The surface this antibody Fv covers centres on a long helix of the target, an Smr domain-containing protein from Actinomycetes. Charged side chains line that helix, with small or greasy residues between them, and the site extends to a second helix and the protein's C-terminal tail. Every structure and outcome here is computed: a prediction model's judgement of the interface settles each comparison, and nothing is measured at the bench.

Target sequence: MKLKLDLHDIFNKGHDIDRALRGIMDEAVAKKATLVEIIPGKGSGQLKKRVLRFLDQKDVKQLYHRVEKDSKNFGRLFVHFRWK

Starting Fv: VH: QVQLQQSDAELVKPGASVKISCKASGYTLDKNLAHWVKQKPEQGLEWIGYILTQSDYTKYNEKFKGKATLTADKSSSTAYMQLNSLTSEDSAVYFCKMNIFEYWGQGTTLTVSS VL: DIVMTQSQKFMSTSLGNRVSVTCKASQNIFKFLAWFQQKPGQSPKTLIYSASTRHSGVPDRFTGSGSGTDFTLTINNVQSEDLAEYFCQQYLPGEYTFGGGTKLEIK

This is the structural model for those sequences.
């Protein structure tokens, strides 16, 4: 199962972004998703940095296998999961 | 078939502590979030917290910090919630659930009575 | 805190009718909303997640709609086994919160 979070439409404060990121991760755990695609959207790369900081938190890092950066499609991040 | 089996109902005195268990069968605790929810009779539901069962990472509703302590034993596929310094306000049905919206336990009724 | 409001505490209907249960969030929760059914004396069961996706085994007469702040659970062709309390939960992380519930009675 593959999930997608598009942050293009989230132009609110950073705490709204962190909450949306946690929401998609909780859904990924619940549904045993194999992949979460995160689209940080526009800007100076600040959203991408925020997403990477979020993914580096201890409680989040434990949930996934690895992060893949999409160098060809501007700023997309793919969070890969492994399930038993 | 996944089942969450909670420990039996408890009748306790004010000031005591209780430990409620939630055993998963047909389901491993690997990378699962064990959530705990309080329901008072004729009332709504309150989220207490969760534990990431593999690593013992916990997150609590601020209202329940100091009241509830969440632990897990992944070798027995069991999550635990300890409630401390019990008062009549703690009388409720307590549910465990795996992940945010997958499986609910049958509930454990706690009665705190003098 | 995100407050979830279900303005109707009680609803009454007849077999075969359509009913809609509403849930309003105090701030944008995107699609991170679930609907639960709780029959008397039972634990809750998940009906809908991601605002509109039916959980496995849920009849297609249950549909969820909405996003942002306004959400609706629609029950088509109400059956006698639908006698239950229905409540929403937002799962936009922070402090996960539930609606107050809507009790459905069947005449």

Binder residues carry HC or LC, for heavy or light chain, and residues without a prefix are the target's. Numbering runs sequentially along each chain rather than following an antibody scheme. Each mutant is compared with the template, the best design so far, which is at first the starting Fv.

## LC Phe32 to tyrosine

What does tyrosine in place of LC Phe32 do? Predicted affinity is lower. The phenylalanine, in CDR-L1, lies against Ala20 and Gly23, whose small size lets a flat ring approach the long helix. The mutant has no reliable pose, but one plausible reading is that the added hydroxyl needs room or a polar partner that this patch does not offer.

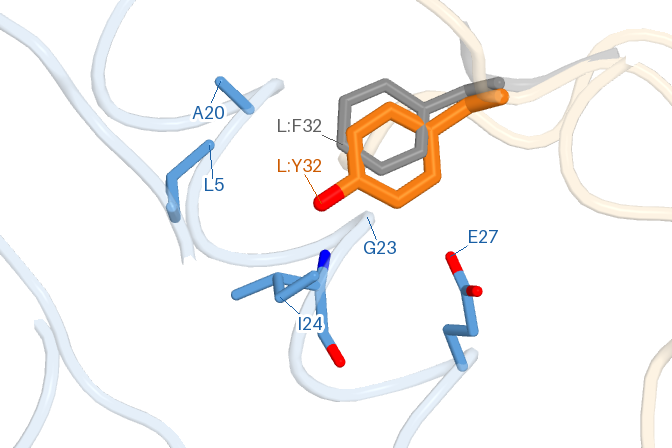
Tyrosine in place of LC Phe32, laid onto the template's pose near Ala20, Gly23, Ile24 and Glu27, with the old side chain gray, the new one orange and target residues blue. Dashes in these pictures mark polar contacts in a single prediction; the text follows the consensus of the predictions, so the two can differ.

## LC Tyr49 to glutamate

How does glutamate fare in place of LC Tyr49? It lowers predicted affinity. This framework tyrosine rests against Lys31 of the target. An acid looks like a natural partner for lysine, but most of a lysine side chain is hydrocarbon, which a ring covers well. Losing that cover may be the cost, though the model cannot place this mutant with confidence.

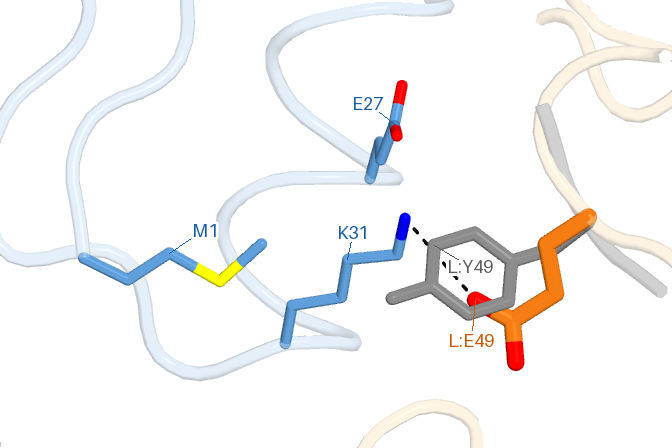
Glutamate in place of LC Tyr49, with the target's Met1, Glu27 and Lys31.

## HC Phe101 to tyrosine

What happens with tyrosine in place of HC Phe101? The predicted affinity drops. In CDR-H3, the phenylalanine sits against Glu27, Ala30 and Lys31, spanning a turn of the helix. Tyrosine keeps the ring and adds a polar tip, which this spot may not accommodate. The mutant's pose is too uncertain to confirm that.

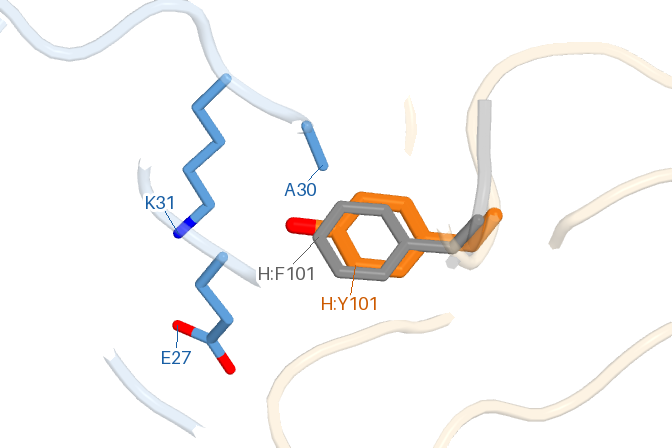
Tyrosine in place of HC Phe101, with the target's Glu27, Ala30 and Lys31.

## LC Tyr49 to aspartate

And aspartate in place of LC Tyr49? Predicted affinity is lower here too, and no dependable pose emerges. Aspartate has glutamate's charge on a shorter arm, so it presumably does little to replace the ring against Lys31.

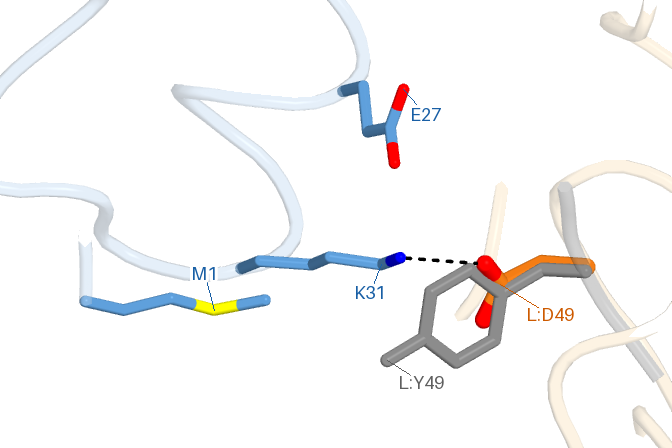
Aspartate in place of LC Tyr49, with the target's Met1, Glu27 and Lys31.

## HC Ser55 to glutamine

What comes of glutamine in place of HC Ser55? This swap reduces predicted affinity. The CDR-H2 serine hydrogen-bonds to Gln62 on the second helix. Glutamine can form such bonds too, but its polar group sits farther from the backbone and may overshoot a partner that serine already reaches. The model leaves the mutant's placement unresolved.

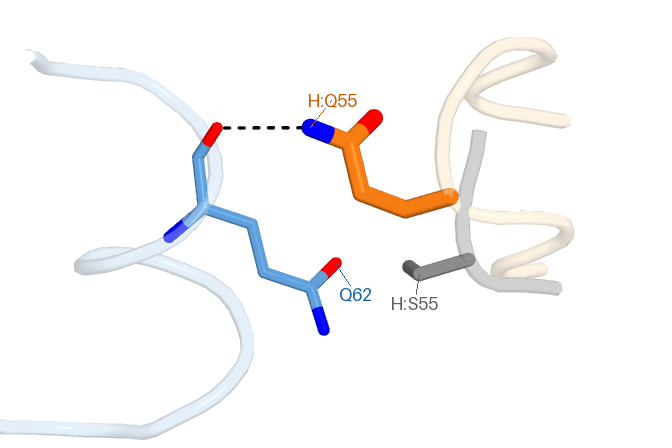
Glutamine in place of HC Ser55, with the target's Gln62.

## LC Tyr96 to tryptophan

How does the interface respond to tryptophan in place of LC Tyr96? With lower predicted affinity. The tyrosine, in CDR-L3, makes a hydrogen bond to Asp26. Tryptophan also has a donor, but it sits at a different position on a larger ring system. With no trustworthy pose for the mutant, a mismatch in size or geometry is only a likely explanation.

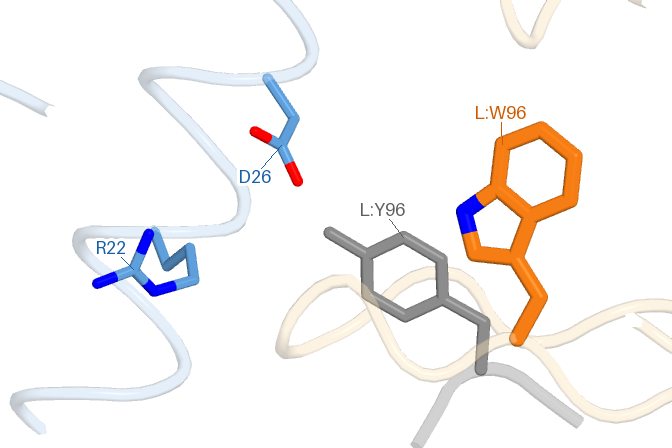
Tryptophan in place of LC Tyr96, with the target's Arg22 and Asp26.

## LC Tyr49 to isoleucine

What about isoleucine in place of LC Tyr49? Predicted affinity falls, and the pose is again uncertain. Isoleucine is uncharged, so negative charge cannot be the whole story at this position. All three replacements lack tyrosine's reach and flat face, which suggests that the contact with Lys31 depends on shape.

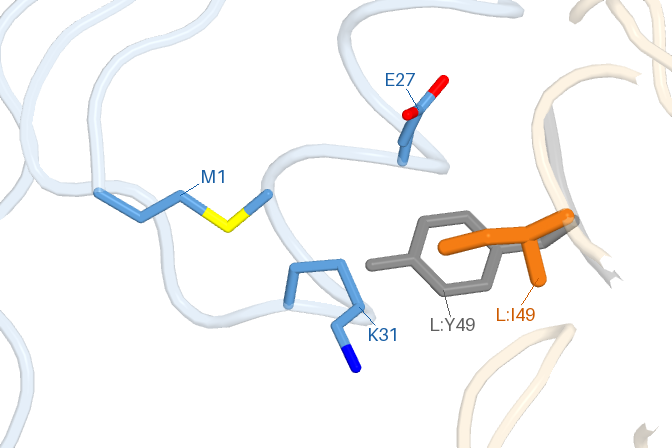
Isoleucine in place of LC Tyr49, laid onto the template's pose near the target's Met1, Glu27 and Lys31.

## LC Leu92 to glycine

What is the effect of glycine in place of LC Leu92? Predicted affinity is much higher, and this mutant becomes the template. The CDR-L3 leucine leans on Arg19, whereas glycine only grazes Arg19, Arg22 and Gly23.

The gains appear at other positions: LC Gln27 now lies against Arg19, and LC Tyr91 against Gly23. They come despite LC Pro93 losing its contact with Arg22 and HC Lys59 moving near that like-charged arginine. Removing the leucine probably lets the light chain settle more comfortably on the helix. A side chain can touch the target and still be in its neighbours' way.

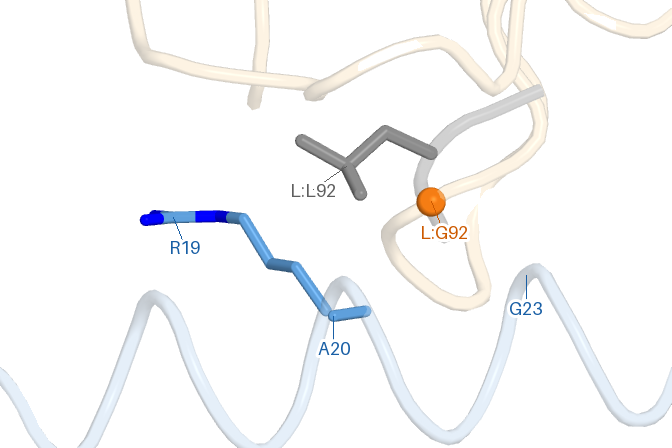
Glycine in place of LC Leu92, with the target's Arg19, Ala20 and Gly23.

## HC Phe101 to serine

On this new template, what does serine in place of HC Phe101 do? It lowers predicted affinity sharply, leaving no credible pose. Serine is too small to span Glu27, Ala30 and Lys31 as the ring does. Since tyrosine also falls short, the site appears to favor a side chain that is both large and nonpolar to its tip.

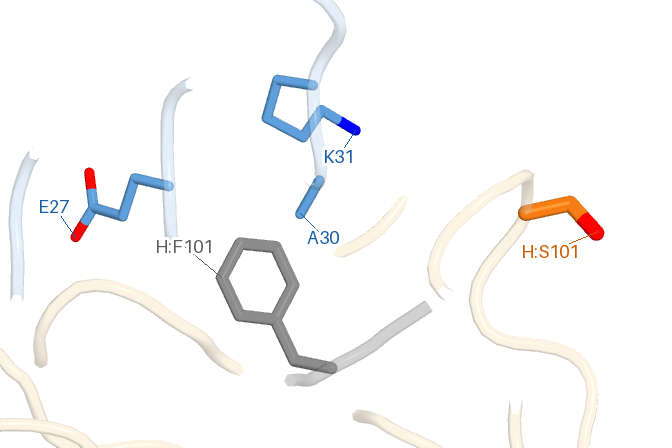
Serine in place of HC Phe101, laid onto the template's pose near the target's Glu27, Ala30 and Lys31.

## LC Phe32 to tyrosine, with LC Gly92

How does tyrosine in place of LC Phe32 behave alongside LC Gly92? Predicted affinity is far lower. In this template the phenylalanine touches Ile24 and Glu27 as well as Ala20 and Gly23, so a hydroxyl may be hard to fit around it. The mutant cannot be placed reliably, but both backgrounds favor the plain ring.

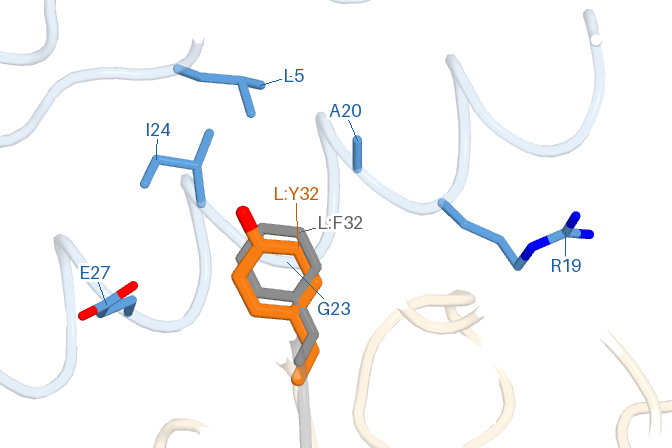
Tyrosine in place of LC Phe32, with target residues including Ala20, Gly23, Ile24 and Glu27.

## LC Tyr49 to glutamate, with LC Gly92

And glutamate in place of LC Tyr49 in the same background? Predicted affinity drops steeply. This time there is a pose to inspect: the glutamate keeps contact with Lys31 and forms a salt bridge to it. But HC Glu102 loses its own salt bridge to that lysine, and LC Tyr91 loses both its contact with Gly23 and its hydrogen bond to Glu27. LC Phe30 picks up a contact with Arg19, evidently too little to compensate.

The new ion pair thus replaces an existing one. Taken with the aspartate and isoleucine results, this suggests that the tyrosine ring helps hold the surrounding contacts in position.

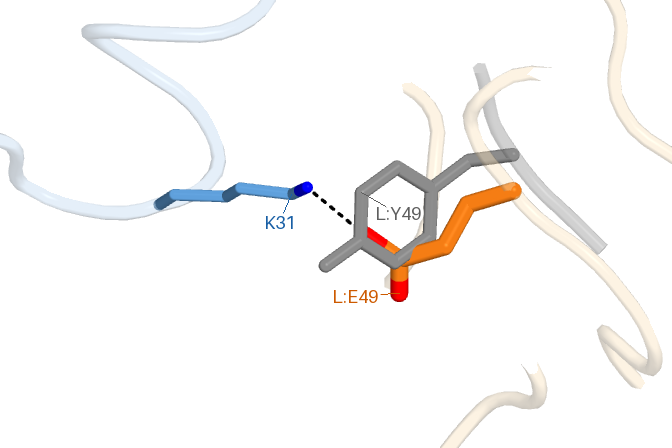
Glutamate in place of LC Tyr49, with the target's Lys31.

## HC Tyr57 to serine

What follows from serine in place of HC Tyr57? Predicted affinity is about the same, and the template keeps its tyrosine. That CDR-H2 ring rests on Asp59, while serine only brushes Asp59 and Gln62. Giving up the contact costs nothing obvious, so it probably contributes little.

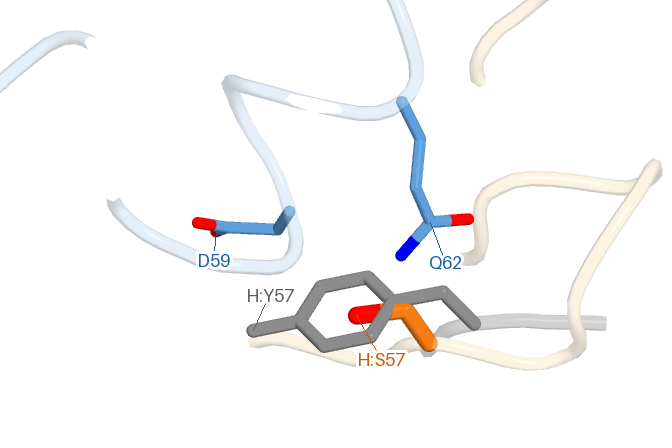
Serine in place of HC Tyr57, with the target's Asp59 and Gln62.

## HC Asn99 to glutamate

How does glutamate do in place of HC Asn99? The result is much lower predicted affinity, with no convincing pose. The CDR-H3 asparagine fits against Val29 and Ala30, and neither side chain can pair with a charge. A longer, charged residue would likely be crowded and poorly solvated there.

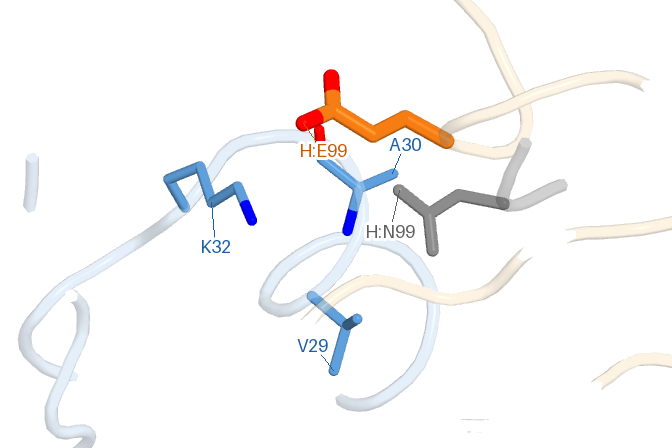
Glutamate in place of HC Asn99, with the target's Val29, Ala30 and Lys32.

## HC Leu33 to tyrosine

What does tyrosine in place of HC Leu33 bring about? Predicted affinity rises, and the swap is carried forward. The CDR-H1 leucine hardly reaches the target, making only glancing contact with Asp26. Tyrosine extends to Val29 on the long helix and Leu63 on the second, covering nonpolar surface on both. HC Lys59 is also no longer close to Arg22. The added packing is a likely source of the gain, and relief of that repulsion may help.

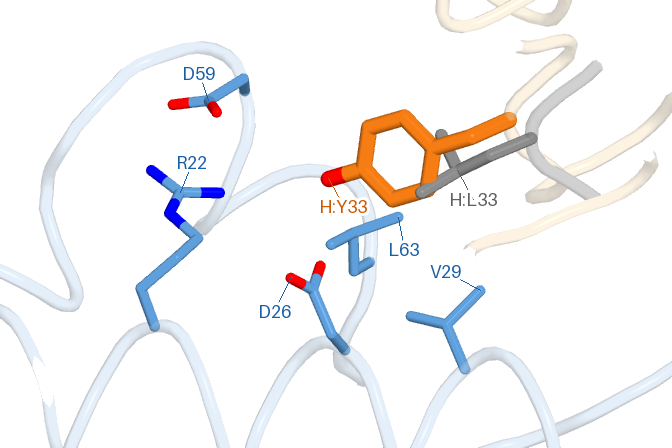
Tyrosine in place of HC Leu33, with target residues including Asp26, Val29 and Leu63.

## HC Asn99 to arginine

What about arginine in place of HC Asn99? Predicted affinity is far lower. In the current template the asparagine touches Ala30. Arginine keeps that contact, hydrogen-bonds to the Ala30 backbone and reaches Lys32, but in doing so brings two positive charges together. Meanwhile, the backbone of HC Lys31 and residue HC Asn32 both lose their hydrogen bonds to the target's Lys32. Long side chains of either charge fare poorly here, pointing to a preference for something compact and neutral.

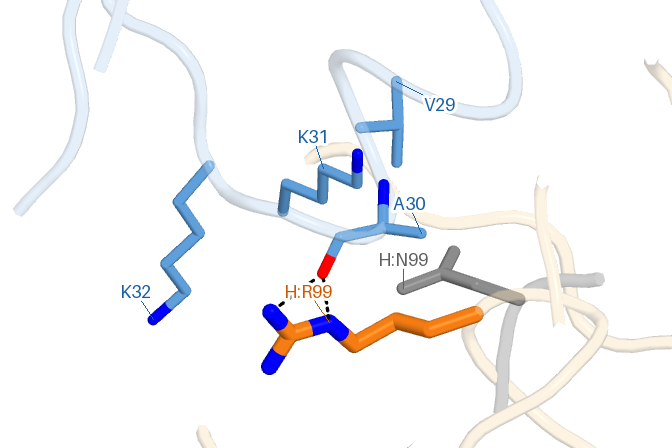
Arginine in place of HC Asn99, with the target's Val29, Ala30, Lys31 and Lys32.

## LC Gly92 to arginine

How does arginine in place of LC Gly92 turn out? Predicted affinity falls a long way, and the model finds no secure pose. The glycine skims Asp18, Arg19, Arg22 and Gly23. Arginine would restore bulk and add positive charge near the target's own arginines. Because neutral leucine also trails glycine, lack of room is the simplest shared explanation.

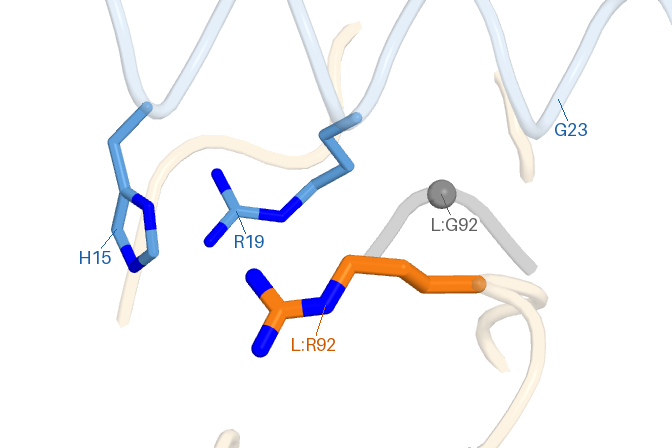
Arginine in place of LC Gly92, with the target's His15, Arg19 and Gly23.

## LC Tyr91 to aspartate

What happens with aspartate in place of LC Tyr91? Predicted affinity is much lower. This CDR-L3 tyrosine both lies against Glu27 and hydrogen-bonds to it. Aspartate removes the ring and the donor, and would offer an acid to an acidic stretch of helix. With the mutant's pose in doubt, these possible costs cannot be separated.

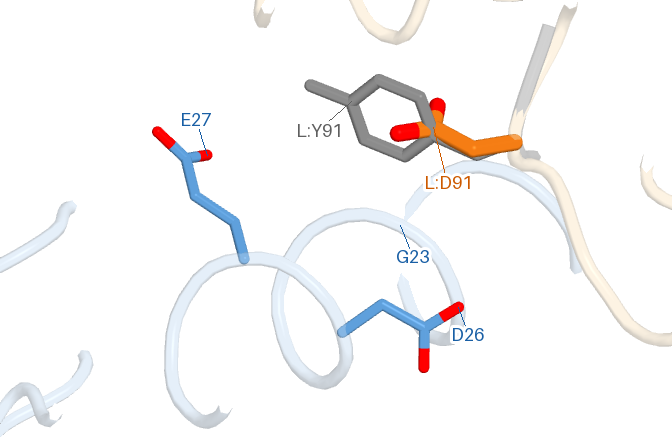
Aspartate in place of LC Tyr91, with the target's Gly23, Asp26 and Glu27.

## LC Pro93 to glycine

What does glycine in place of LC Pro93 do? Predicted affinity is higher, so the swap stays. The proline presses on Arg19, which glycine only just touches. Further along CDR-L3, LC Tyr96 now packs against Asp26, and across the interface HC Lys31 gains a contact with Leu63 and a hydrogen bond to its backbone. A smaller, more flexible loop may let the whole Fv seat itself better, though the local contacts alone do not explain the gain.

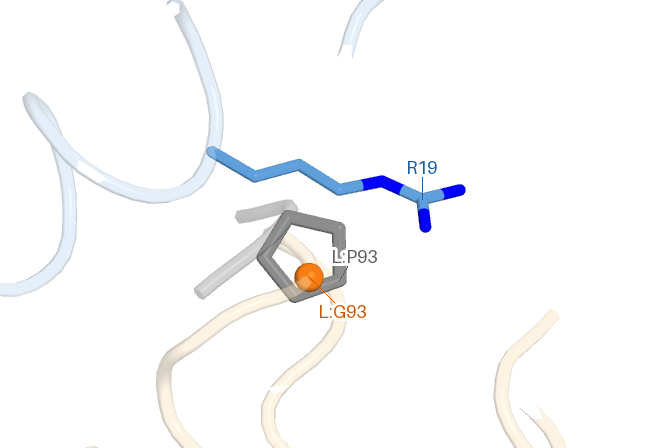
Glycine in place of LC Pro93, with the target's Arg19.

## The best design

The best design carries tyrosine in place of HC Leu33 and glycine in place of both LC Leu92 and LC Pro93. Its predicted affinity is far higher than that of the starting Fv, and its interface is modelled with confidence.

Final Fv: VH: QVQLQQSDAELVKPGASVKISCKASGYTLDKNYAHWVKQKPEQGLEWIGYILTQSDYTKYNEKFKGKATLTADKSSSTAYMQLNSLTSEDSAVYFCKMNIFEYWGQGTTLTVSS VL: DIVMTQSQKFMSTSLGNRVSVTCKASQNIFKFLAWFQQKPGQSPKTLIYSASTRHSGVPDRFTGSGSGTDFTLTINNVQSEDLAEYFCQQYGGGEYTFGGGTKLEIK

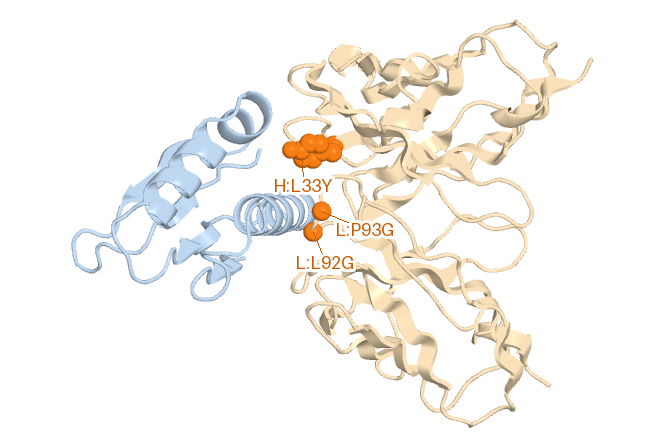
The whole final complex, with the target pale blue, the binder pale orange and the side chains that differ from the start as orange spheres.

## What this target wants from a binder

The predictions favor aromatic rings along the long helix: phenylalanine at LC 32 over Ala20 and Gly23, phenylalanine at HC 101 over Ala30, tyrosine at LC 49 against Lys31, and tyrosine at HC 33 reaching Val29 and Leu63. Near Arg19 they favor making room, with glycine at LC 92 and LC 93.

The favored polar contacts pair LC Tyr91 with Glu27, LC Tyr96 with Asp26 and HC Ser55 with Gln62, while HC 99 suits a compact, neutral asparagine. The modelled interface also relies on HC Glu102 pairing with the target's Lys31, and on HC Lys31 and HC Asn32 bonding to its Lys32, though these binder positions are not varied. HC 57 tolerates serine as well as tyrosine.

The predictions argue against adding hydroxyls to the two phenylalanines, enlarging LC 96 or HC 55, putting bulk back at LC 92, placing long charged residues at HC 99, and trading the rings at LC 49 or LC 91 for acids, even where a salt bridge is within reach.